Mutations in a minibinder against an acyl-CoA thioesterase

The target was an acyl-CoA thioesterase from Planctomycetia.

Target sequence: MKGVKMLTHRVQLRIFDTDMLGHCHHLGPAMWFEEARNEIFEIFDPEMSREGWNLILVRMELDFKERIQFTQREIEVRTWISHLGRSSLHVSHGAYLKDGTCAALGGVAMVYFDFKAQKPMVIPESIREKLLQHLDENCPYRLRSEK

Starting binder sequence: MSEEEVEKIIEEALKNLREALEEMKEDGFTEEDLYNFMMIYAEIVAKKYGFTDEDKEELERKMEEVREEVVRQ

Backbone model:
């Protein structure tokens, strides 16, 4: 059986992530999703250099579903590639509590771009093959599109 | 850097911008996405070549003209 399309990351909640009432700050999910995207960035550049990513983030979307309390201790971030174009991709995320409750959804729209040549690039087939392993058009969140 | 060199850099950047915006539009990116990309790209070019504020403003003005053309296609 092939592995799952979904990438997962565990996040330990820190007391400094919470307000005086014990609820996680609004920016928590955005930061957790950003960290989870490192595995996608590694596909573009295994050395994780700034120039090697060749990606420009043009939009971020975030949708809060449930409040997250420090006492829940742990969040599972689930990540999918929700759309893959010739020179672009959407990466979607969900933040899940231990009981499976979805607390937040969101994602980013990014353009593949060669910073040295200063122009957009078609995603190379070798990179595309790796990205396709995580493509799930039926994932829980798709970014807004005008098409 | 001479004015001629700046103009050449700007013209190449405008060509690359148009190609990017056209592909983004075909891929369903919003008008706001196209604007955000344009502004990010302008910063990248200006930083790479050490543009003065004046040169950067000229770049941005011409880039906005390209973006408007692509949006209205």
């Amino acid at each position: 059986m092939k592995g799952v399309k979904m990438l997962t990351h565990r996040v330990q909640l820190r007391i400094f992530d919470t307000d005086m009432l014990g609820h996680c700050h609004h920016l928590g999910p955005a930061m957790w999703f950003e960290e989870a995207r490192n595995e996608i960035f590694e596909i573009f550049d295994p050395e994780m250099s700034r120039e090697g990513w060749n990606l420009i983030l043009v939009r971020m979307e975030l949708d809060f579903k449930e409040r997250i309390q420090f006492t829940q201790r742990e969040i599972e971030v689930r990540t999918w590639i929700s759309h893959l174009g010739r020179s672009s991709l959407h990466v979607s995320h969900g933040a899940y509590l231990k009981d499976g409750t979805c607390a937040a959804l969101g994602g980013v729209a990014m353009v593949y771009f060669d910073f040295k040549a200063q122009k957009p690039m078609v995603i190379p087939e070798s990179i595309r093959e790796k990205l396709l392993q995580h493509l799930d058009e039926n994932c829980p969140y798709r970014l807004r599109s005008e098409k | 850097m001479s004015e001629e060199e700046v103009e050449k850099i700007i013209e190449e950047a405008l060509k690359n911008l148009r190609e990017a915006l056209e592909e983004m539009k075909e891929d369903g990116f919003t008008e706001e996405d196209l604007y955000n990309f344009m502004m990010i790209y302008a910063e990248i070019v200006a930083k790479k070549y050490g543009f003065t504020d004046e040169d950067k403003e000229e770049l941005e003005r011409k880039m906005e003209e390209v973006r408007e053309e692509v949006v209205r296609q």

Every structure described here, and every gain, loss or lack of change in binding, was estimated by computation rather than measured.

The first mutant changed the binder's glutamate 26 to aspartate, and it was predicted to bind about as well as the starting design, our initial template. Glu26, in the first helix, had made a hydrogen bond through its backbone to the target's Lys147, which Asp26 only grazed. That bond seemed to matter little, and the template stayed as it was.

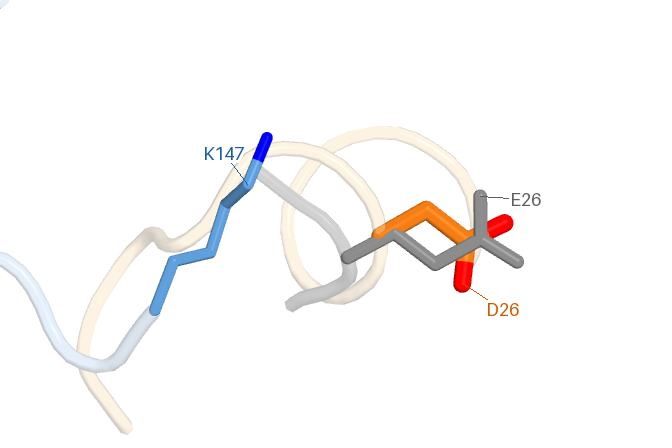
Glutamate 26 to aspartate beside the target's Lys147, with the old side chain in gray, the new one in orange and the target in blue. Each close-up shows one of several predicted models, with close polar atoms joined by dashes; a bond that most other predictions lack is treated as absent in the text.

When the binder took on phenylalanine 29 to methionine and lysine 48 to proline, its predicted engagement with the target was enhanced. In the binder's loop, Met29 still lay against the target's Ser88 and Val111 but gave up Val58 and Ala109, while Pro48 lost the lysine's contacts with the target's Lys116 and Gln118. Meanwhile the binder's Asp27 gained contacts with the target's Gly85 and the backbone of Arg86. A flexible methionine may have let that aspartate settle in, though neither mutation was tested alone. Both entered the template.

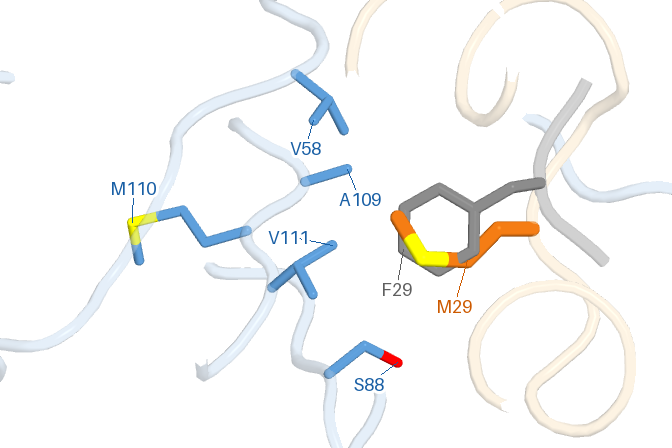
Phenylalanine 29 to methionine, with the target's Val58, Ser88, Ala109 and Val111.

Given aspartate 27 to tyrosine, the binder was expected to bind far worse than the template, and the mutation was dropped. Asp27 had hydrogen bonded to the target's backbone at Arg86, Ser87 and Ser88, and to the Ser88 side chain. The mutant could not be placed reliably on the target. A small carboxylate is well suited to gathering backbone amides around itself, and a bulky ring probably could not take its place.

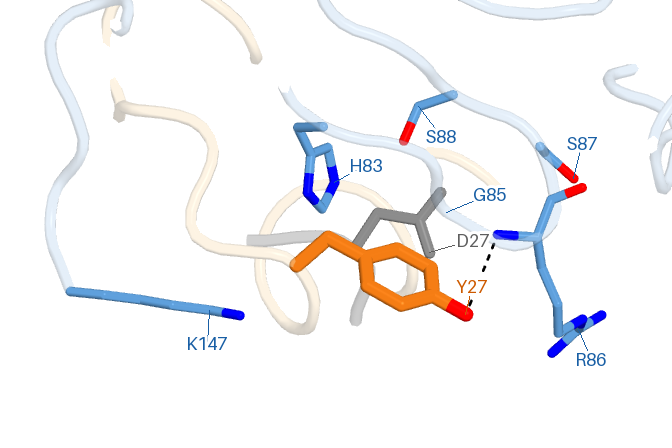
Aspartate 27 to tyrosine, with the target's His83, Gly85, Arg86, Ser87 and Ser88.

After a change of aspartate 33 to tryptophan, modelled binding deteriorated sharply. From the binder's second helix, Asp33 had rested against the target's Val58 and Arg59 and formed a salt bridge with the arginine. With tryptophan, no convincing arrangement of the complex emerged, so the lost charge, the added bulk or both could have been responsible. The template kept its aspartate.

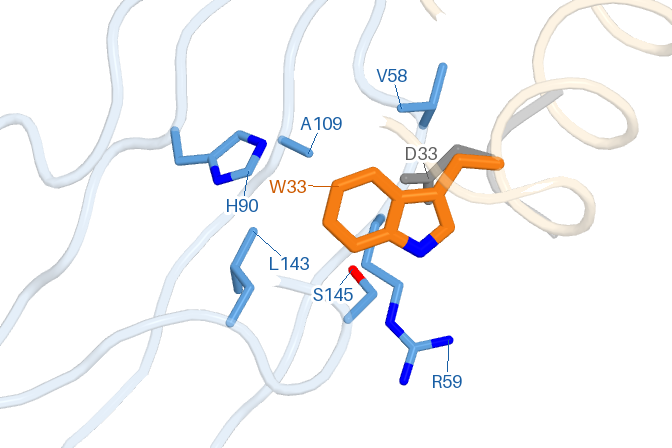
Aspartate 33 to tryptophan, with the target's Val58, Arg59 and their neighbors.

There was reason to expect that tyrosine 41 to tryptophan, together with valine 45 to asparagine, made binding weaker. In the second helix, Trp41 still met the target's Phe113 but lost the tyrosine's packing against the target's Gln118 and its hydrogen bond to that residue's backbone. Asn45 made its own hydrogen bond to Gln118. The larger ring may have fitted poorly, or asparagine may have suited the helix less, and neither was kept.

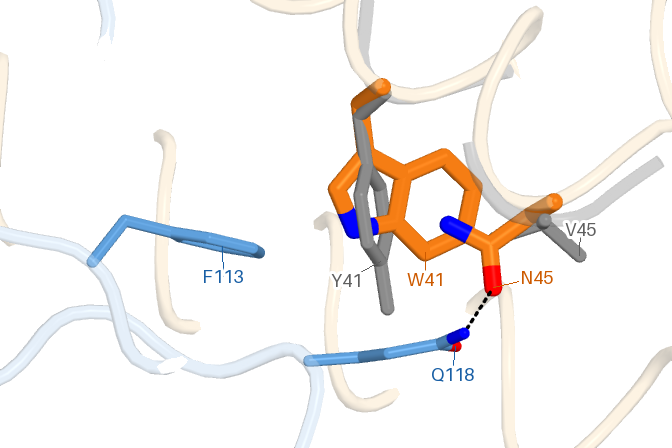
Tyrosine 41 to tryptophan and valine 45 to asparagine, with the target's Phe113 and Gln118.

The binder bearing tyrosine 41 to phenylalanine and tyrosine 49 to asparagine outperformed the template in the predictions. Phe41 retained the packing against the target's Phe113 and Gln118 without the hydroxyl's hydrogen bond, which suggested that the bond was dispensable. Binder position 49 had no lasting contact before or after. The contacts did not reveal which mutation helped, and both were carried forward.

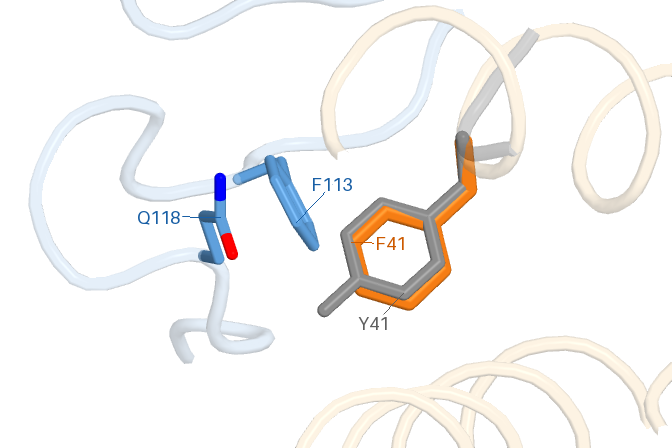
Tyrosine 41 to phenylalanine, with the target's Phe113 and Gln118.

Once given glutamate 23 to glycine, the binder was predicted to bind better. Glu23, in the first helix, had formed a salt bridge with the target's Arg86, and glycine put no stable contact in its place. The contacts did not explain the gain, although an exposed salt bridge often returns little for the water it displaces. This mutant became the template.

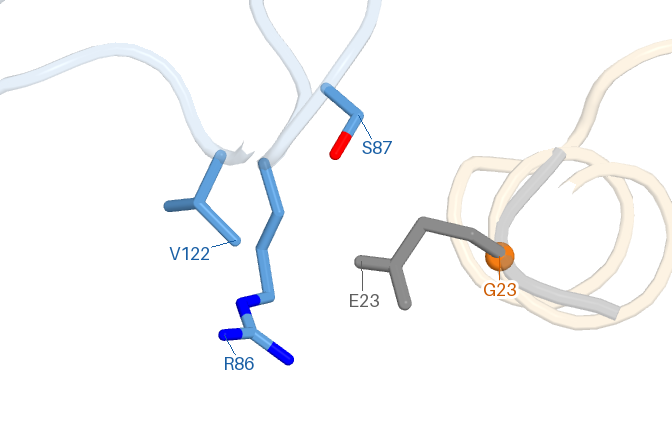
Glutamate 23 to glycine, with the target's Arg86, Ser87 and Val122.

When the binder took on alanine 20 to tyrosine and phenylalanine 37 to isoleucine, its computed engagement was severely impaired. Tyr20 reached beyond the target's Pro120 to Val111, Tyr112 and Phe113. But where Phe37 had spanned the target's Ile56, Val58 and Phe113, Ile37 reached only Val58, and the binder's Met29 lost its packing too. Poorer coverage of these hydrophobic strands, or crowding by the tyrosine, could account for the result. The pair was discarded.

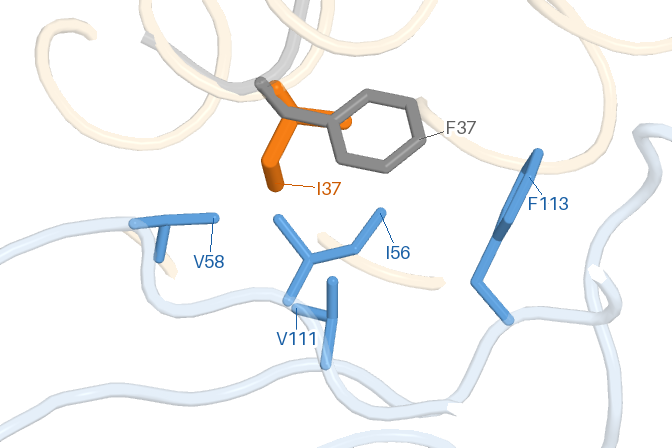
Phenylalanine 37 to isoleucine, with the target's Ile56, Val58, Val111 and Phe113.

With glutamate 12 to arginine and alanine 46 to serine, predicted binding remained comparable. Neither binder position had held a steady contact, and afterward Arg12 merely brushed the target's Gln118. The binder's Thr30 picked up a contact with the target's Arg144, to no evident benefit, and the template was unchanged.

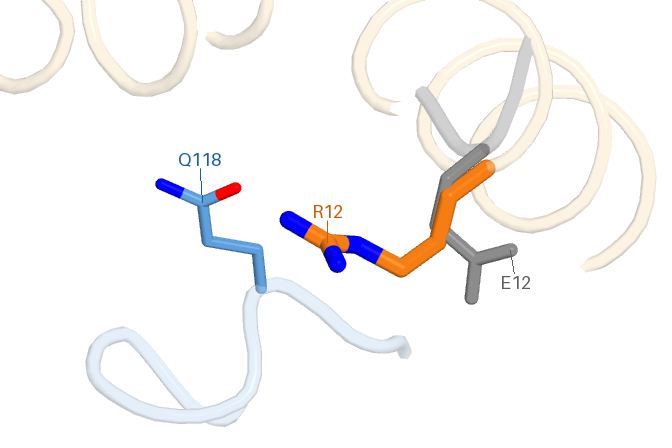
Glutamate 12 to arginine, with the target's Gln118.

Changing glutamate 3 to proline and leucine 59 to phenylalanine was expected to make binding neither stronger nor weaker. These residues, in the binder's first and third helices, did not engage the target in either form. The binder's Phe41 lost its packing against the target's Gln118, apparently at little cost. Neither mutation was adopted.

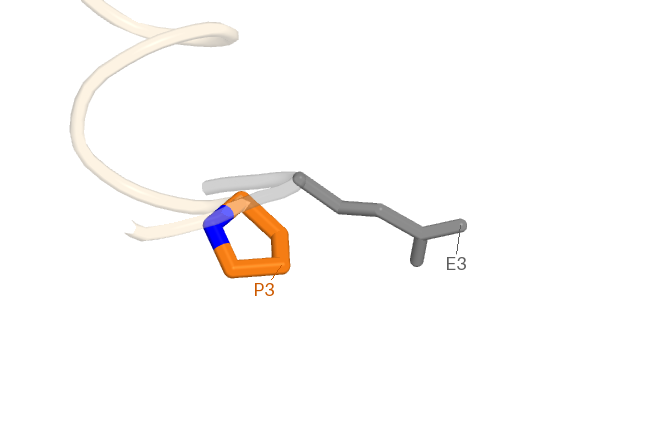
Glutamate 3 to proline, with no target residue near enough to be drawn.

Given aspartate 33 to glutamate, the binder was predicted to bind worse. The charge was the same, but the longer side chain lost the salt bridge to the target's Arg59, lying against it and hydrogen bonding to the target's Ser145 instead. The binder's Glu32 paired with the arginine, while its Thr30 lost contact with the target's Glu146. The exact placement of the charge seemed to matter, so Asp33 stayed.

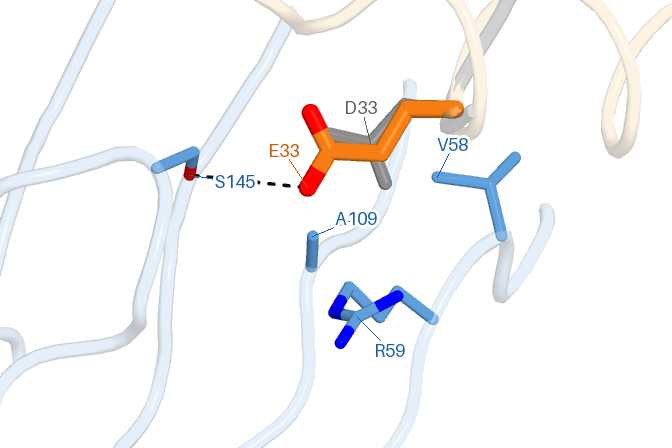
Aspartate 33 to glutamate, with the target's Val58, Arg59, Ala109 and Ser145.

When the binder took on methionine 1 to proline and glutamate 65 to valine, its modelled engagement was preserved. One lay at the start of the chain and the other in the third helix, and neither made a persistent target contact before or after, which probably explained the indifference. The template was retained.

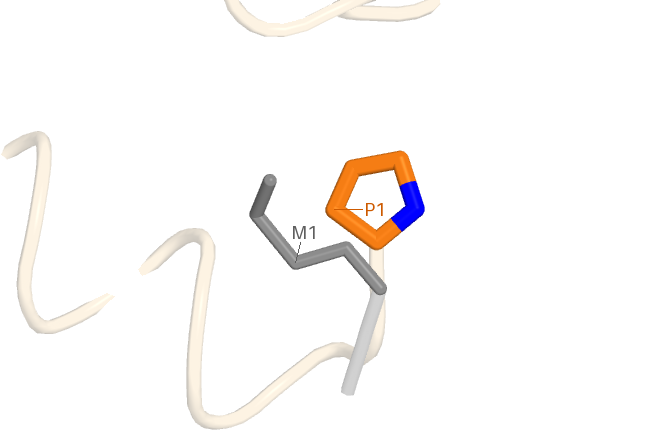
Methionine 1 to proline, with no target residue close enough to appear.

The binder bearing asparagine 16 to phenylalanine and isoleucine 40 to valine fell far short of the template in predicted binding. Asn16, in the first helix, had hydrogen bonded to the backbone of the target's Gln118 and touched both Gln118 and Lys119, whereas Phe16 kept only Lys119. Val40 still met the target's Ile56, though with a smaller side chain. The missing hydrogen bond was a plausible cause, but the valine may have contributed, and both were set aside.

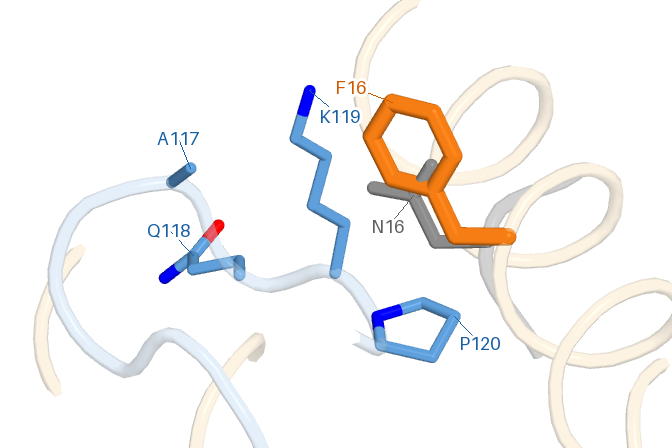
Asparagine 16 to phenylalanine, with the target's Ala117, Gln118, Lys119 and Pro120.

After glutamate 19 to tryptophan and phenylalanine 37 to glutamine, computed binding deteriorated greatly. Glu19 had hardly reached the target's Pro120, while Trp19 spread over it and the target's Arg86, Met121 and Val122. Gln37, however, held only the target's Val58, and the binder's Asp27 lost its bonds to the target's backbone at Ser87 and Ser88. As in the earlier mutant at position 37, new contacts from the first helix accompanied losses at what looked like more important sites. The pair was not kept.

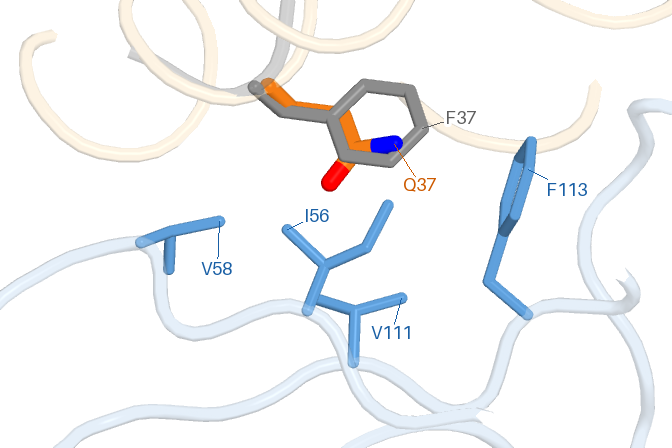
Phenylalanine 37 to glutamine, with the target's Ile56, Val58, Val111 and Phe113.

There was reason to expect that aspartate 33 to glutamine made binding much weaker. Gln33 lay against the target's Val58 and Arg59 but could form no salt bridge, and the binder's Glu32 again paired with the arginine without making up the loss. Since the similarly sized glutamate had cost less, negative charge at position 33 appeared valuable in itself. The template stood.

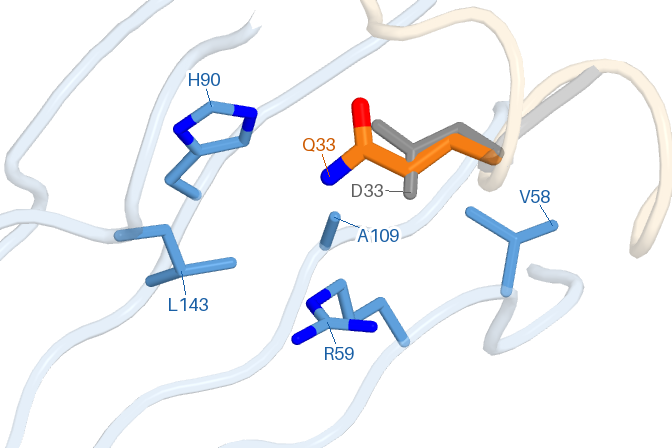
Aspartate 33 to glutamine, with the target's Val58, Arg59, His90, Ala109 and Leu143.

Given alanine 20 to glutamine and aspartate 27 to leucine, the binder was expected to bind far worse, and no dependable model of the complex was obtained. Leucine could not accept the hydrogen bonds that Asp27 had received from the target's Arg86 to Ser88 stretch, and glutamine may have crowded the spot where Ala20 met the target's Pro120. Their effects could not be separated, and both were dropped.

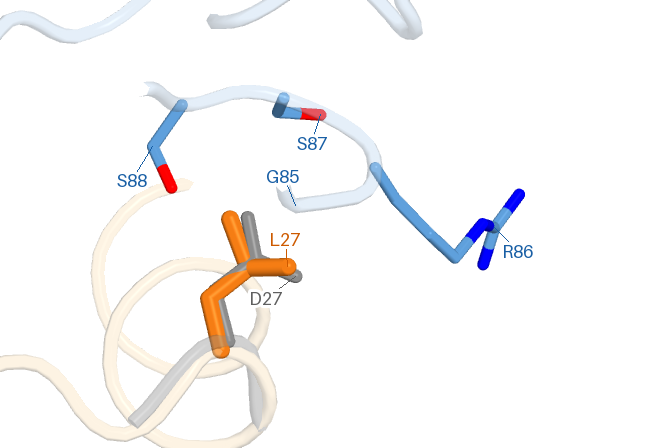
Aspartate 27 to leucine, laid onto the earlier design's pose, with the target's Gly85, Arg86, Ser87 and Ser88.

When the binder took on glutamate 32 to aspartate and aspartate 33 to valine, its predicted engagement was badly impaired. Position 32 traded a salt bridge with the target's Arg144 for one with Arg59, while Val33 offered only packing against the target's Val58 and Arg59. The binder's Thr30 and Asn36 also lost packing contacts. An acid next door seemed a poor substitute for one at position 33, and the template was left alone.

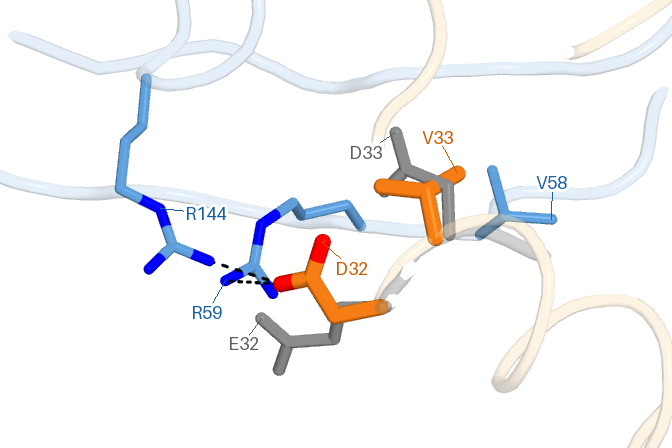
Aspartate 33 to valine and glutamate 32 to aspartate, with the target's Val58, Arg59 and Arg144.

The binder bearing glutamate 19 to isoleucine and aspartate 33 to glutamate underperformed the template in the calculations. Ile19 made fuller contact with the target's Pro120, but Glu33 once more exchanged the salt bridge to the target's Arg59 for a hydrogen bond to Ser145. The outcome resembled that of Glu33 alone, suggesting that the isoleucine offered little compensation. Neither was carried forward.

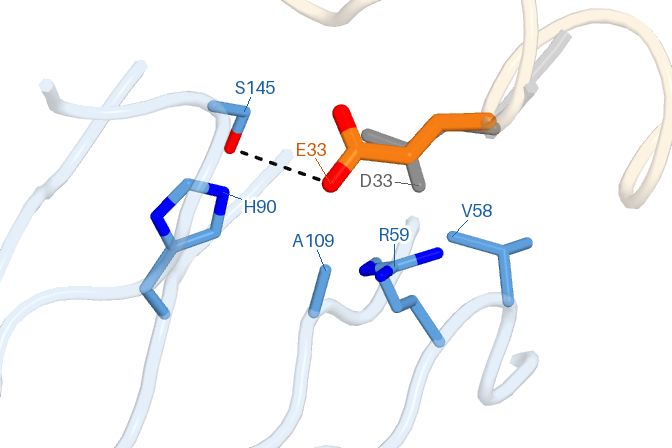
Aspartate 33 to glutamate, with the target's Val58, Arg59, His90 and Ser145.

Following threonine 30 to methionine and phenylalanine 41 to threonine, modelled binding deteriorated. In the binder's loop, Met30 added the target's Arg59 and Arg144 to existing contacts with Ser145 and Glu146, while Thr41 kept the target's Phe113 but lost Gln118. The binder's Glu32 also came near the target's Glu146. Loss of the aromatic ring or repulsion between those acids might have outweighed the added packing, and the pair was rejected.

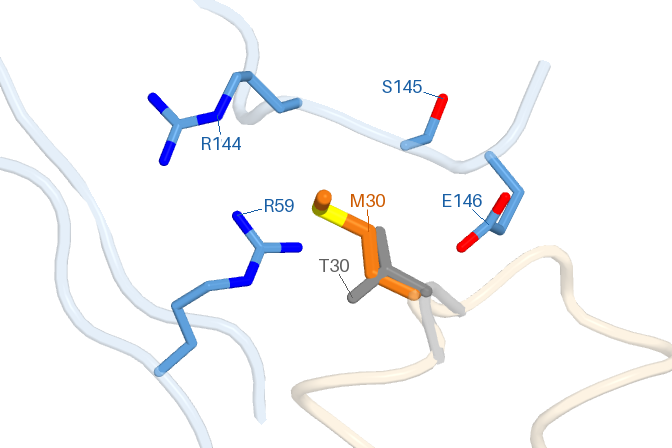
Threonine 30 to methionine, with the target's Arg59, Arg144, Ser145 and Glu146.

The best design overall was therefore the seventh mutant, predicted to bind far better than the starting binder. It carried glutamate 23 to glycine, phenylalanine 29 to methionine, tyrosine 41 to phenylalanine, lysine 48 to proline and tyrosine 49 to asparagine, and its interface was modelled with confidence.

Final binder sequence: MSEEEVEKIIEEALKNLREALEGMKEDGMTEEDLYNFMMIFAEIVAKPNGFTDEDKEELERKMEEVREEVVRQ

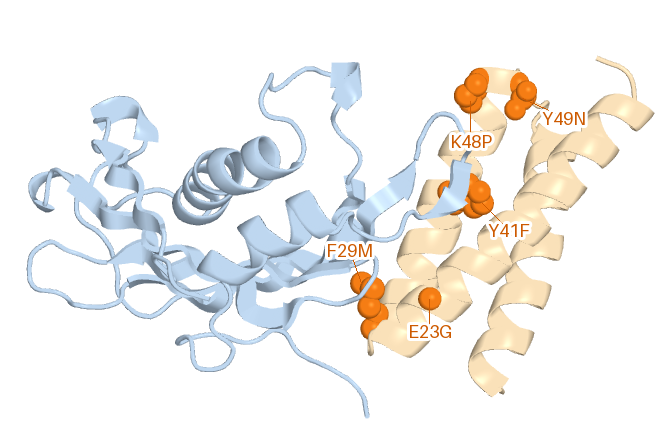
The whole final complex, with the target in pale blue, the binder in pale orange and the side chains that differ from the start as orange spheres.

For this target, the predictions favored a binder with precisely placed aspartates beside a hydrophobic patch. The binder's Asp27 bonded to the target's backbone from Arg86 to Ser88, and its Asp33 paired with the target's Arg59. At position 33, both charge and length appeared to count. On the patch, the predictions favored phenylalanine at binder position 37, covering the target's Ile56, Val58 and Phe113, and at position 41, against Phe113. The binder's Met24, Met29, Ile40 and Ile44 completed the nonpolar surface, its small Ala20 sat against the target's Pro120, and its Asn16 and Asn36 bonded to the target's backbone at Gln118 and Val58, respectively. The evidence was firmest for the aspartates, since these other positions were changed only in pairs or not at all.

The predictions argued against replacing either aspartate, even with glutamate at position 33, and against giving up the binder's phenyl rings or Asn16 in exchange for bulk elsewhere. They preferred glycine to a salt-bridging glutamate at binder position 23, and were indifferent to mutants altered only outside the interface. Above all, they favored keeping the well-matched contacts over simply touching more of the target.